Student: The binder covers a patch of helices and loops where small hydrophobic side chains lie among histidines and arginines. The target is the HPr domain of DhaM, the phosphoryl donor subunit of PEP-dependent dihydroxyacetone kinase from Pantoea ananatis.

Target sequence: ARSVTVTIRNHHGLHVRPASRLVAALAGMNADLVLEKQGQCVKPDSLNQIALLQVRCHDAVTLSASGPDAERALAAFESLAAEDFGEH

Starting minibinder, 67 residues: MRYIVILEDEKGKKETYEYDENSHKELEKYLDKYDLDFLDWDPEKDDPIYYLIDKNGKKYKLRIIEQ

Backbone model:
Amino acid sequence: ARSVTVTIRNHHGLHVRPASRLVAALAGMNADLVLEKQGQCVKPDSLNQIALLQVRCHDAVTLSASGPDAERALAAFESLAAEDFGEH
Amino acid sequence: MRYIVILEDEKGKKETYEYDENSHKELEKYLDKYDLDFLDWDPEKDDPIYYLIDKNGKKYKLRIIEQ
């Protein structure tokens, strides 16, 4: 499995808007995905699962991926996070 | 995935909306239409509650049920 860690800069963290964008960006990928904060893991295919991590501004979040689309999923995650999930 | 969105005002009055699995943008449009900002959330439940505020200071609870 490969992983990418990003620091969340969104003022309100991964609330409903950025979480929705993350789910959409990773949808349909042929990969096993795990989103993690401080050892707590969820599947990033659900807004409610992502909410359980309670990701706040300045939190480090790691996406781990395996499978045929693993590299594509990690690239999408990193790119989206670099744009603060569309909340410039 | 299908989203059922429940918005509850301060008086407990609920409005319910359904969006299909390809309608993540419709949720964002709904929040934009009512100018709702994020305050905080309660993640202790299987269905977390998001606390929102409009431009007039009125507060709301939002739940999203994924089917």
């Amino acid at each position: 499995a490969r992983s990418v860690t990003v620091t969340i800069r969104n003022h309100h963290g991964l609330h409903v808007r950025p979480a929705s964008r993350l789910v959409a960006a990773l949808a349909g990928m042929n990969a096993d995905l795990v989103l993690e904060k401080q050892g707590q893991c969820v599947k990033p295919d659900s807004l409610n699962q992502i909410a359980l991590l309670q990701v706040r501004c300045h939190d480090a979040v790691t996406l781990s991926a395996s499978g045929p689309d693993a590299e594509r999923a990690l690239a999408a995650f990193e790119s989206l996070a670099a744009e603060d999930f569309g909340e410039h | 995935m299908r989203y059922i969105v429940i918005l509850e005002d301060e008086k407990g009055k609920k409005e319910t909306y359904e969006y299909d699995e390809n309608s993540h943008k419709e949720l964002e449009k709904y929040l934009d239409k009512y100018d709702l900002d994020f305050l905080d959330w309660d993640p202790e439940k299987d269905d977390p509650i998001y606390y929102l505020i409009d431009k007039n200071g009125k507060k709301y609870k939002l739940r999203i049920i994924e089917q």

Tutor: Every structure and every effect on binding we discuss is computed, not measured.

Student: In the binder's helix, His24 rests against target Ala24. What does His24Gln do?

Tutor: Computed binding is essentially unchanged, so the starting design stays. The glutamine cannot be placed reliably, but another polar side chain seems tolerable here.

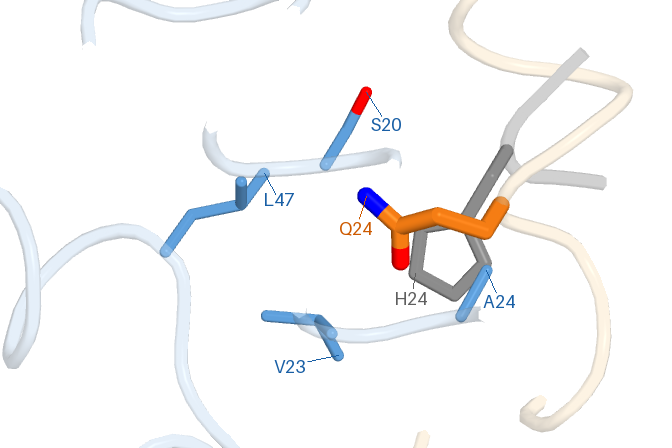
His24Gln near target Ser20 and Ala24, with the old side chain gray, the new one orange and target residues blue. Here and below, any dashes link polar atoms that lie close in one sampled model; a bond that most other predictions lack is treated as absent in the text.

Student: And His24Asn/Leu31Thr/Asp40Ala/Trp41Tyr? Besides the His24 contact, Leu31 touches target Arg17, Asp40 pairs with target Arg56, and Trp41 lies against target Leu14, His15 and Gln54.

Tutor: This variant is a poorer predicted binder. Its pose is uncertain; losing a salt bridge and hydrophobic surface may hurt, but no single replacement can be blamed.

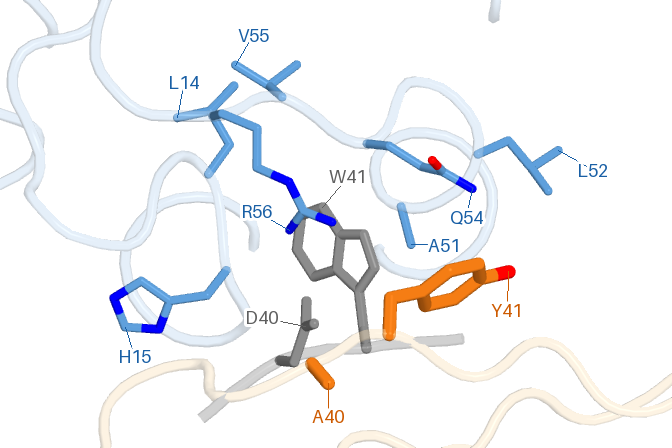
Trp41Tyr and Asp40Ala with target His15, Gln54 and Arg56.

Student: Binder Asp32 forms a salt bridge with target Arg17, while Ile64 touches target Leu47 and hydrogen-bonds through its backbone to target Asn48. What about Asp32Tyr/Ile64Tyr?

Tutor: Computed binding goes down. No dependable structure emerges, though tyrosine cannot supply the aspartate's charge and might crowd the isoleucine's site.

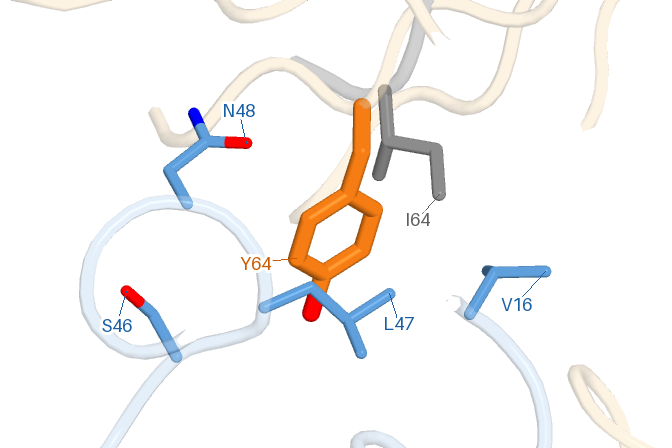
Ile64Tyr beside target Leu47 and Asn48.

Student: Take Glu28Asp/Phe38Asn/Asp47Ser/Glu66Asn. Glu28 pairs with target Arg21, Phe38 meets target His12 and His15, Asp47 grazes target Asn48, and Glu66 hydrogen-bonds to target Ser46 and Leu47.

Tutor: The set is predicted to destabilize the complex. The geometry is unresolved, but shorter side chains may fail to reach their partners.

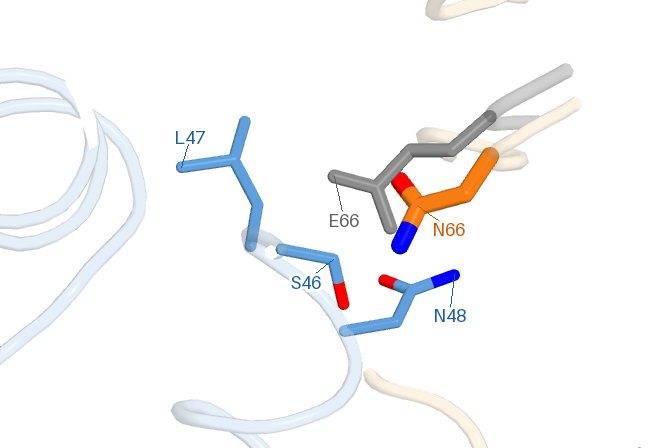
Glu66Asn with target Ser46, Leu47 and Asn48.

Student: On a binder strand, Tyr50 leans on target Val16. How does Tyr50Met fare?

Tutor: It performs about equally in silico and is not kept. Methionine still covers target Val16, suggesting that a flexible hydrophobic chain can do this job, while other contacts come and go.

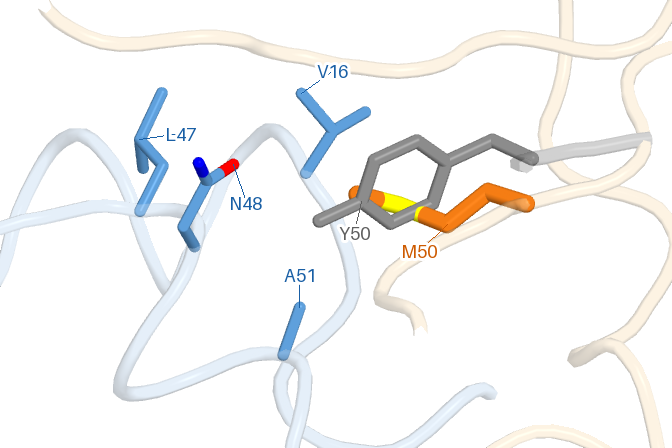
Tyr50Met near target Val16 and Ala51.

Student: What of Glu28Tyr/Phe38Arg/Trp41His/Pro48His? The original residues touch, respectively, the target's Arg21; His12 and His15; Leu14, His15 and Gln54; and Asn48 and Ala51.

Tutor: These replacements are expected to reduce affinity. Without a trustworthy pose, I can only suggest that removing an acid and adding arginine suits this positively charged surface poorly.

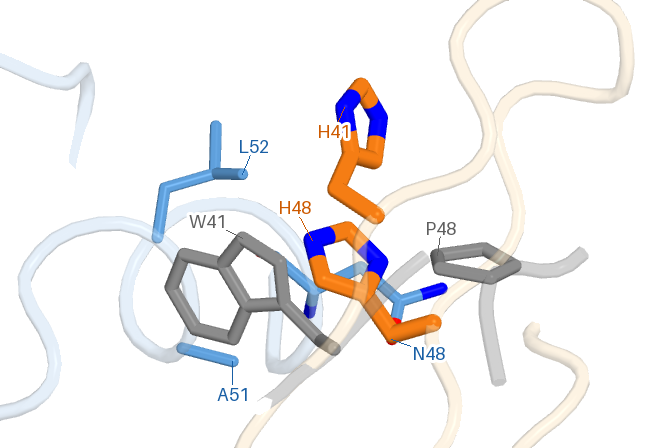
Trp41His and Pro48His near target Asn48, Ala51 and Leu52, with the old binder overlaid on the new pose.

Student: Asp32Glu/Pro43Tyr changes the partner of target Arg17 and a loop proline touching target Gln54. Does it matter?

Tutor: Predicted binding stays about level, so the starting design remains. The new contacts are uncertain, although glutamate preserves the negative charge, which may explain the tolerance.

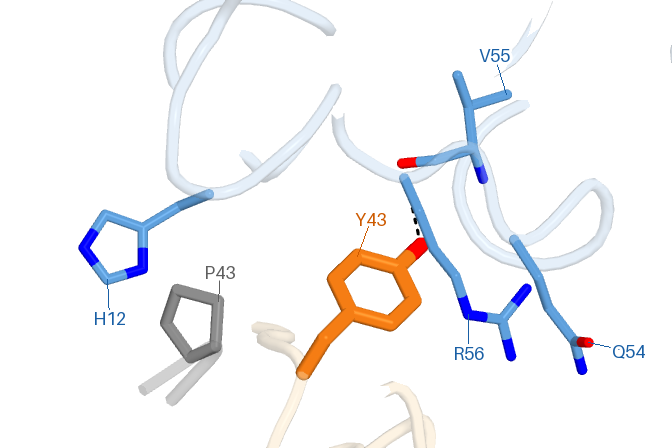
Pro43Tyr near target Gln54 and Arg56, with the old binder overlaid on the new pose.

Student: What about Glu28Phe alone, at the helix position that pairs with target Arg21?

Tutor: It underperforms in silico. The ring's placement is unclear, but it cannot form a salt bridge, so the glutamate's charge probably matters.

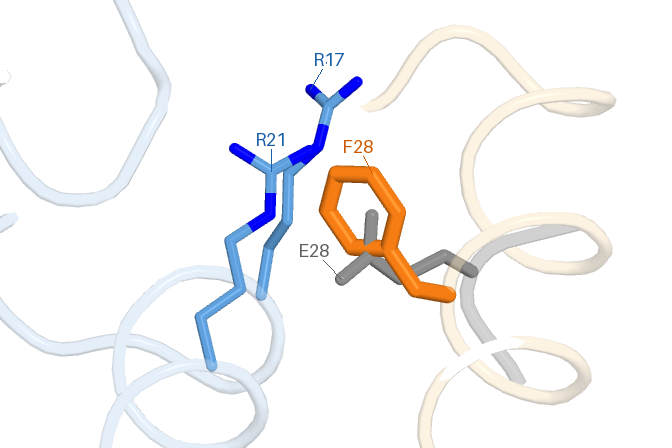
Glu28Phe beside target Arg17 and Arg21.

Student: In His24Gln/Leu39Trp, the histidine touches target Ala24, while the leucine, on a strand, has no consistent target contact. What happens?

Tutor: Computed binding goes up sharply, making this the best design so far. Trp39 nestles against target His15, Ala51, Gln54 and Arg56, hydrogen-bonds to the backbone of target His12, and uses its own backbone to bond to that arginine. Gln24 touches target Ser20 and Ala24. Since His24Gln alone changes little, tryptophan probably supplies the gain, offering both a broad ring and a hydrogen-bond donor.

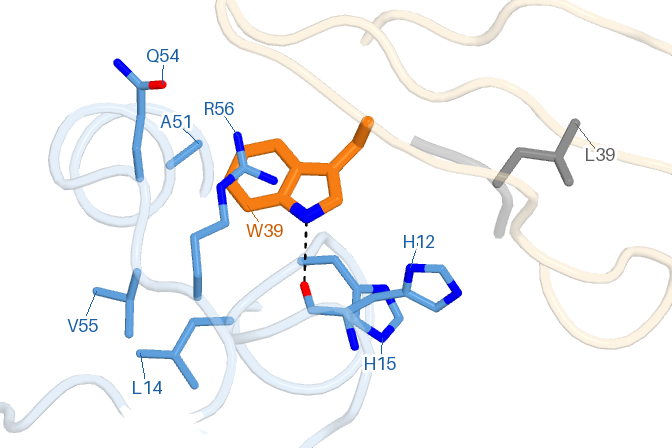
Leu39Trp among target His12, His15, Gln54 and Arg56, with the old binder overlaid on the new pose.

Student: From that design, Gln24Asp/Trp39Tyr/Asp40Ala/Tyr50Phe alters both new residues, the salt bridge to target Arg56, and the ring against target His15 and Val16. The result?

Tutor: A much poorer predicted binder, with no reliable pose. Losing the tryptophan is a plausible cause, though the other replacements may contribute.

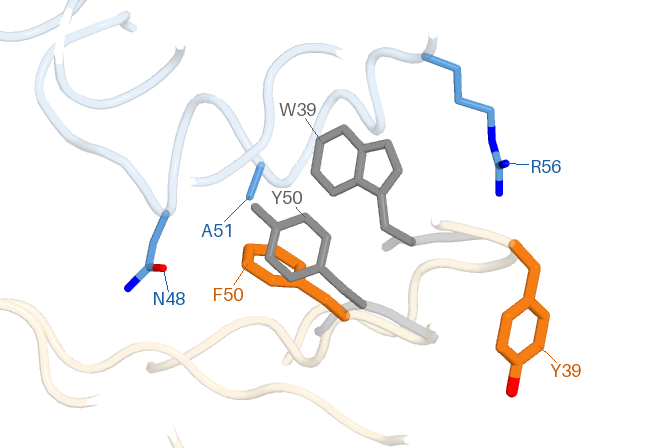
Trp39Tyr and Tyr50Phe with target Asn48, Ala51 and Arg56, the old binder overlaid on the new pose.

Student: Gln24Asn shortens the side chain lying against target Ser20 and Ala24. What follows?

Tutor: It is expected to enhance affinity slightly, and it is carried forward. Asn24 hydrogen-bonds to both the backbone and side chain of target Ser20, so the shorter amide may sit at a convenient distance.

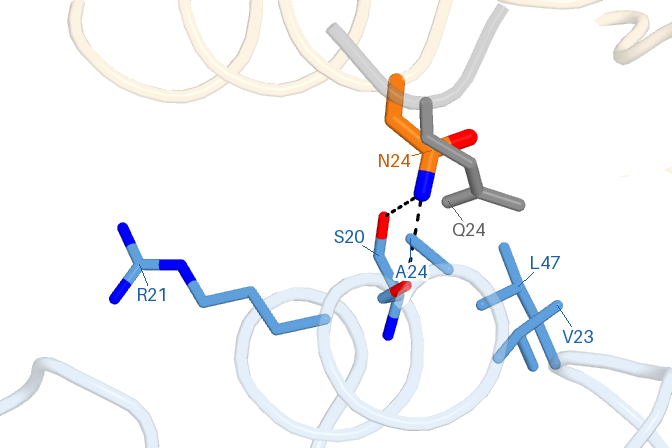
Gln24Asn beside target Ser20 and Ala24.

Student: How about Tyr3Phe/Leu31Asp/Phe38His/Trp41Ile? At this point Tyr3 touches target Leu47, Leu31 meets target Val16, Phe38 skims target His12, and Trp41 covers target Ala51, Leu52 and Gln54.

Tutor: Computed binding goes down. Ile41 keeps the same neighbours, but Phe3 loses its contact. Asp31 gains a salt bridge to target Arg17 while binder Glu28 and Asp32 lose theirs, so the added acid may merely compete for that arginine.

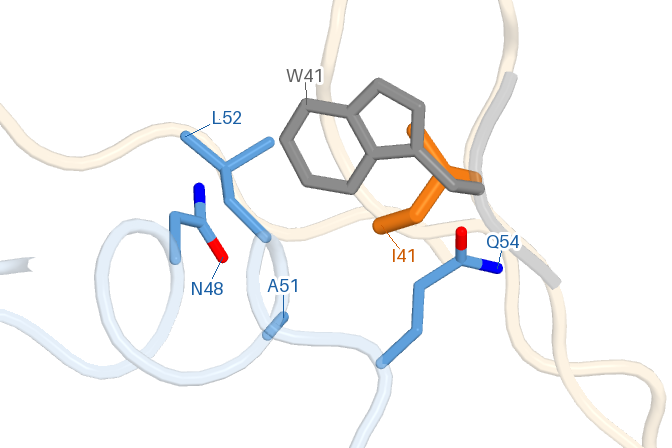
Trp41Ile against target Ala51, Leu52 and Gln54.

Student: And Ser23Phe/Trp41Tyr? Ser23, in the helix, has no lasting target contact, and Trp41 covers target Ala51, Leu52 and Gln54.

Tutor: The pair is predicted to destabilize the complex greatly. Phe23 reaches target Leu47, but binder Tyr3 loses it, Tyr41 misses target Ala51, and Glu28 parts from target Arg17. Perhaps the rings at binder positions 3 and 23 compete for the same leucine.

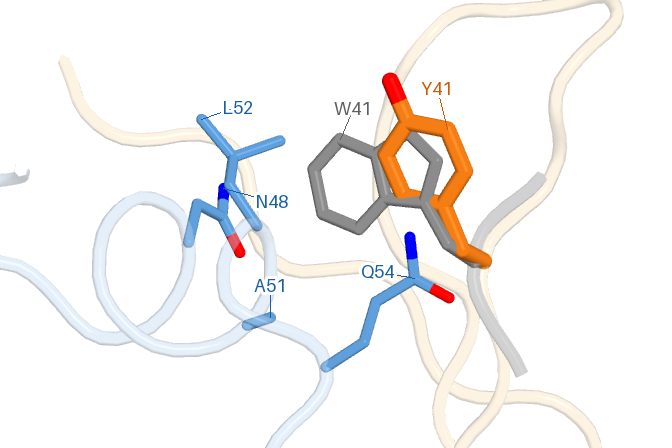
Trp41Tyr near target Ala51, Leu52 and Gln54.

Student: Consider Asn24Ile/Asp37Glu/Trp39Tyr/Tyr50Phe. Asn24 bonds to target Ser20, Asp37 brushes target His12, Trp39 spans target His12 and Arg56, and Tyr50 touches target His15 and Val16.

Tutor: It underperforms badly in silico. The binder shifts, with Ile24 against target Val23, Ala24 and Leu47, while Tyr39 only grazes target His12. The new hydrophobic contacts apparently cannot make up for those lost, though the replacements' effects cannot be separated.

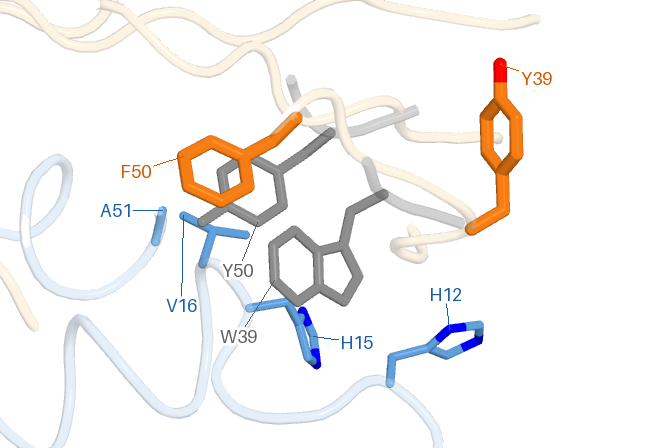
Trp39Tyr and Tyr50Phe near target His12, His15 and Val16, with the old binder overlaid on the new pose.

Student: What does Tyr3Arg/Ser23Phe/Asn24Gln/Trp41Tyr do? Tyr3 rests on target Leu47, Ser23 lacks a steady partner, Asn24 bonds to target Ser20, and Trp41 covers target Ala51, Leu52 and Gln54.

Tutor: This is a better predicted binder and becomes the best design so far. Arg3 hydrogen-bonds to the backbone of target Asp45, and Phe23 takes over target Leu47. Gln24 lies along target Ser20, Arg21 and Ala24, while Tyr41 keeps the tryptophan's partners. Ser23Phe/Trp41Tyr does poorly by itself, so the difference comes from Tyr3Arg, Asn24Gln or both. Possibly arginine frees the leucine for Phe23.

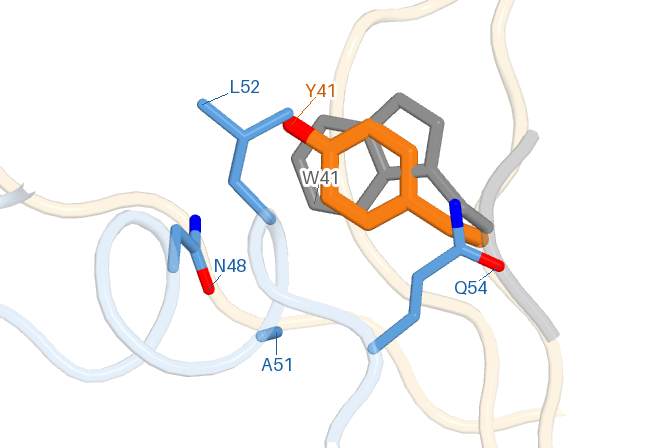
Trp41Tyr with target Asn48, Ala51, Leu52 and Gln54.

Student: Trp39Leu restores the original residue where tryptophan contacts target His12, His15, Ala51, Gln54 and Arg56. How does it compare?

Tutor: Computed binding goes down steeply. Leu39 makes only glancing contact with target His12. This lone replacement isolates the tryptophan's importance: leucine presumably lacks the reach, and its side chain cannot hydrogen-bond.

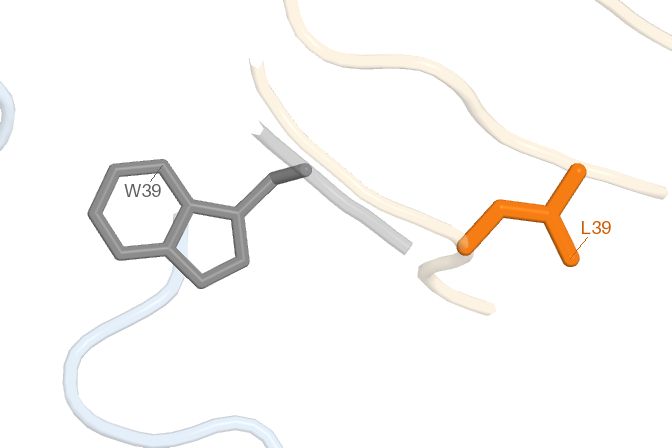
Trp39Leu, with the old binder overlaid on the new pose and no target residue close enough to draw.

Student: Neither binder Tyr30, in the helix, nor Tyr60, on a strand, touches the target consistently. What about Tyr30Leu/Tyr60Trp?

Tutor: It is expected to reduce affinity greatly. The new residues make no steady target contact either, so direct contacts do not explain it. Elsewhere, Glu28 and Leu31 lose some of their packing, which might reflect a change within the binder's fold.

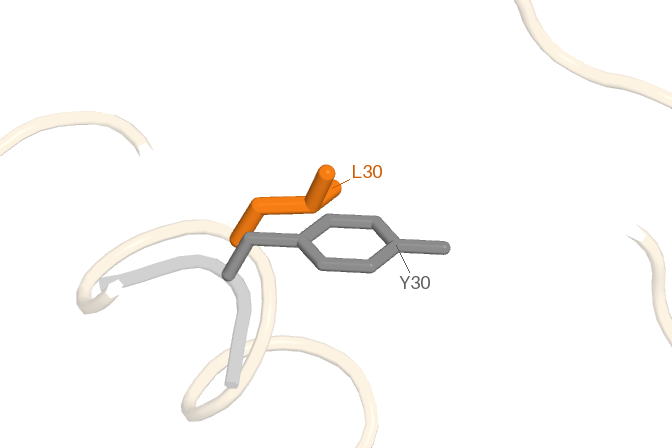
Tyr30Leu, with no target residue close enough to draw.

Student: And Ile64Val/Glu66Val? Ile64 meets target Leu47 and Asn48, while Glu66 hydrogen-bonds to target Ser46 and the backbone of target Leu47 and Asn48.

Tutor: This variant is a far poorer predicted binder, and its pose is unsettled. Valine's side chain cannot reproduce the glutamate's hydrogen bonds, a likely cost, although trimming Ile64 may also matter.

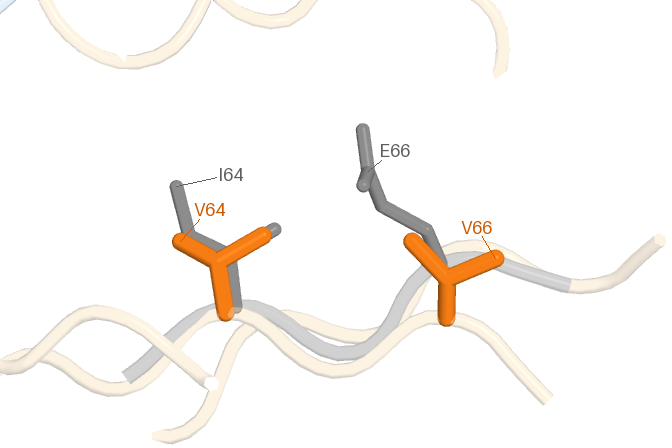
Glu66Val and Ile64Val, with the old binder overlaid on the new pose and no target residue close enough to draw.

Student: Which design comes out best overall?

Tutor: The one carrying Tyr3Arg/Ser23Phe/His24Gln/Leu39Trp/Trp41Tyr relative to the start, which it far outperforms in silico.

Its sequence: MRRIVILEDEKGKKETYEYDENFQKELEKYLDKYDLDFWDYDPEKDDPIYYLIDKNGKKYKLRIIEQ

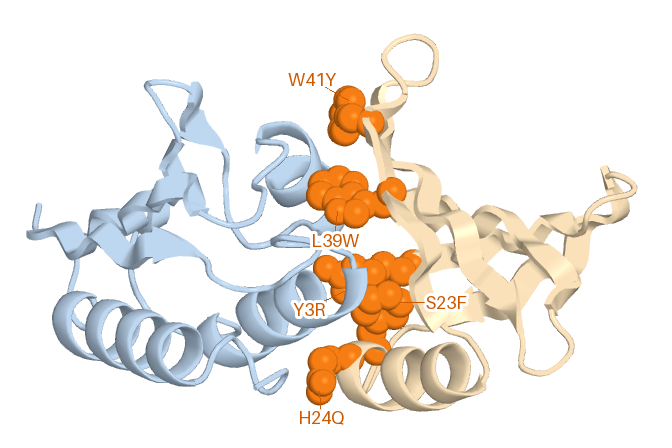
The final complex, with the target pale blue, the binder pale orange and side chains that differ from the start as orange spheres.

Student: So what does this target want from a binder?

Tutor: Most clearly, the predictions favor tryptophan at binder position 39, bridging the target loops that carry His12 and Arg56. They also favor acids facing the arginines: Glu28 for target Arg17 and Arg21, Asp32 for target Arg17, and Asp40 for target Arg56. Of these, only Glu28 has the support of a lone replacement.

Hydrophobic cover comes from Leu31 and Tyr50 on target Val16, Phe23 and Ile64 on target Leu47, and Tyr41 and Pro48 around target Ala51. An amide suits binder position 24, and Glu66 supplies hydrogen bonds around target Ser46.

The predictions argue against shrinking Trp39, removing those acids, or introducing Phe23 and Tyr41 without the accompanying replacements at positions 3 and 24. They also discourage replacing binder Tyr30 and Tyr60 together, even though neither has a steady hold on the target.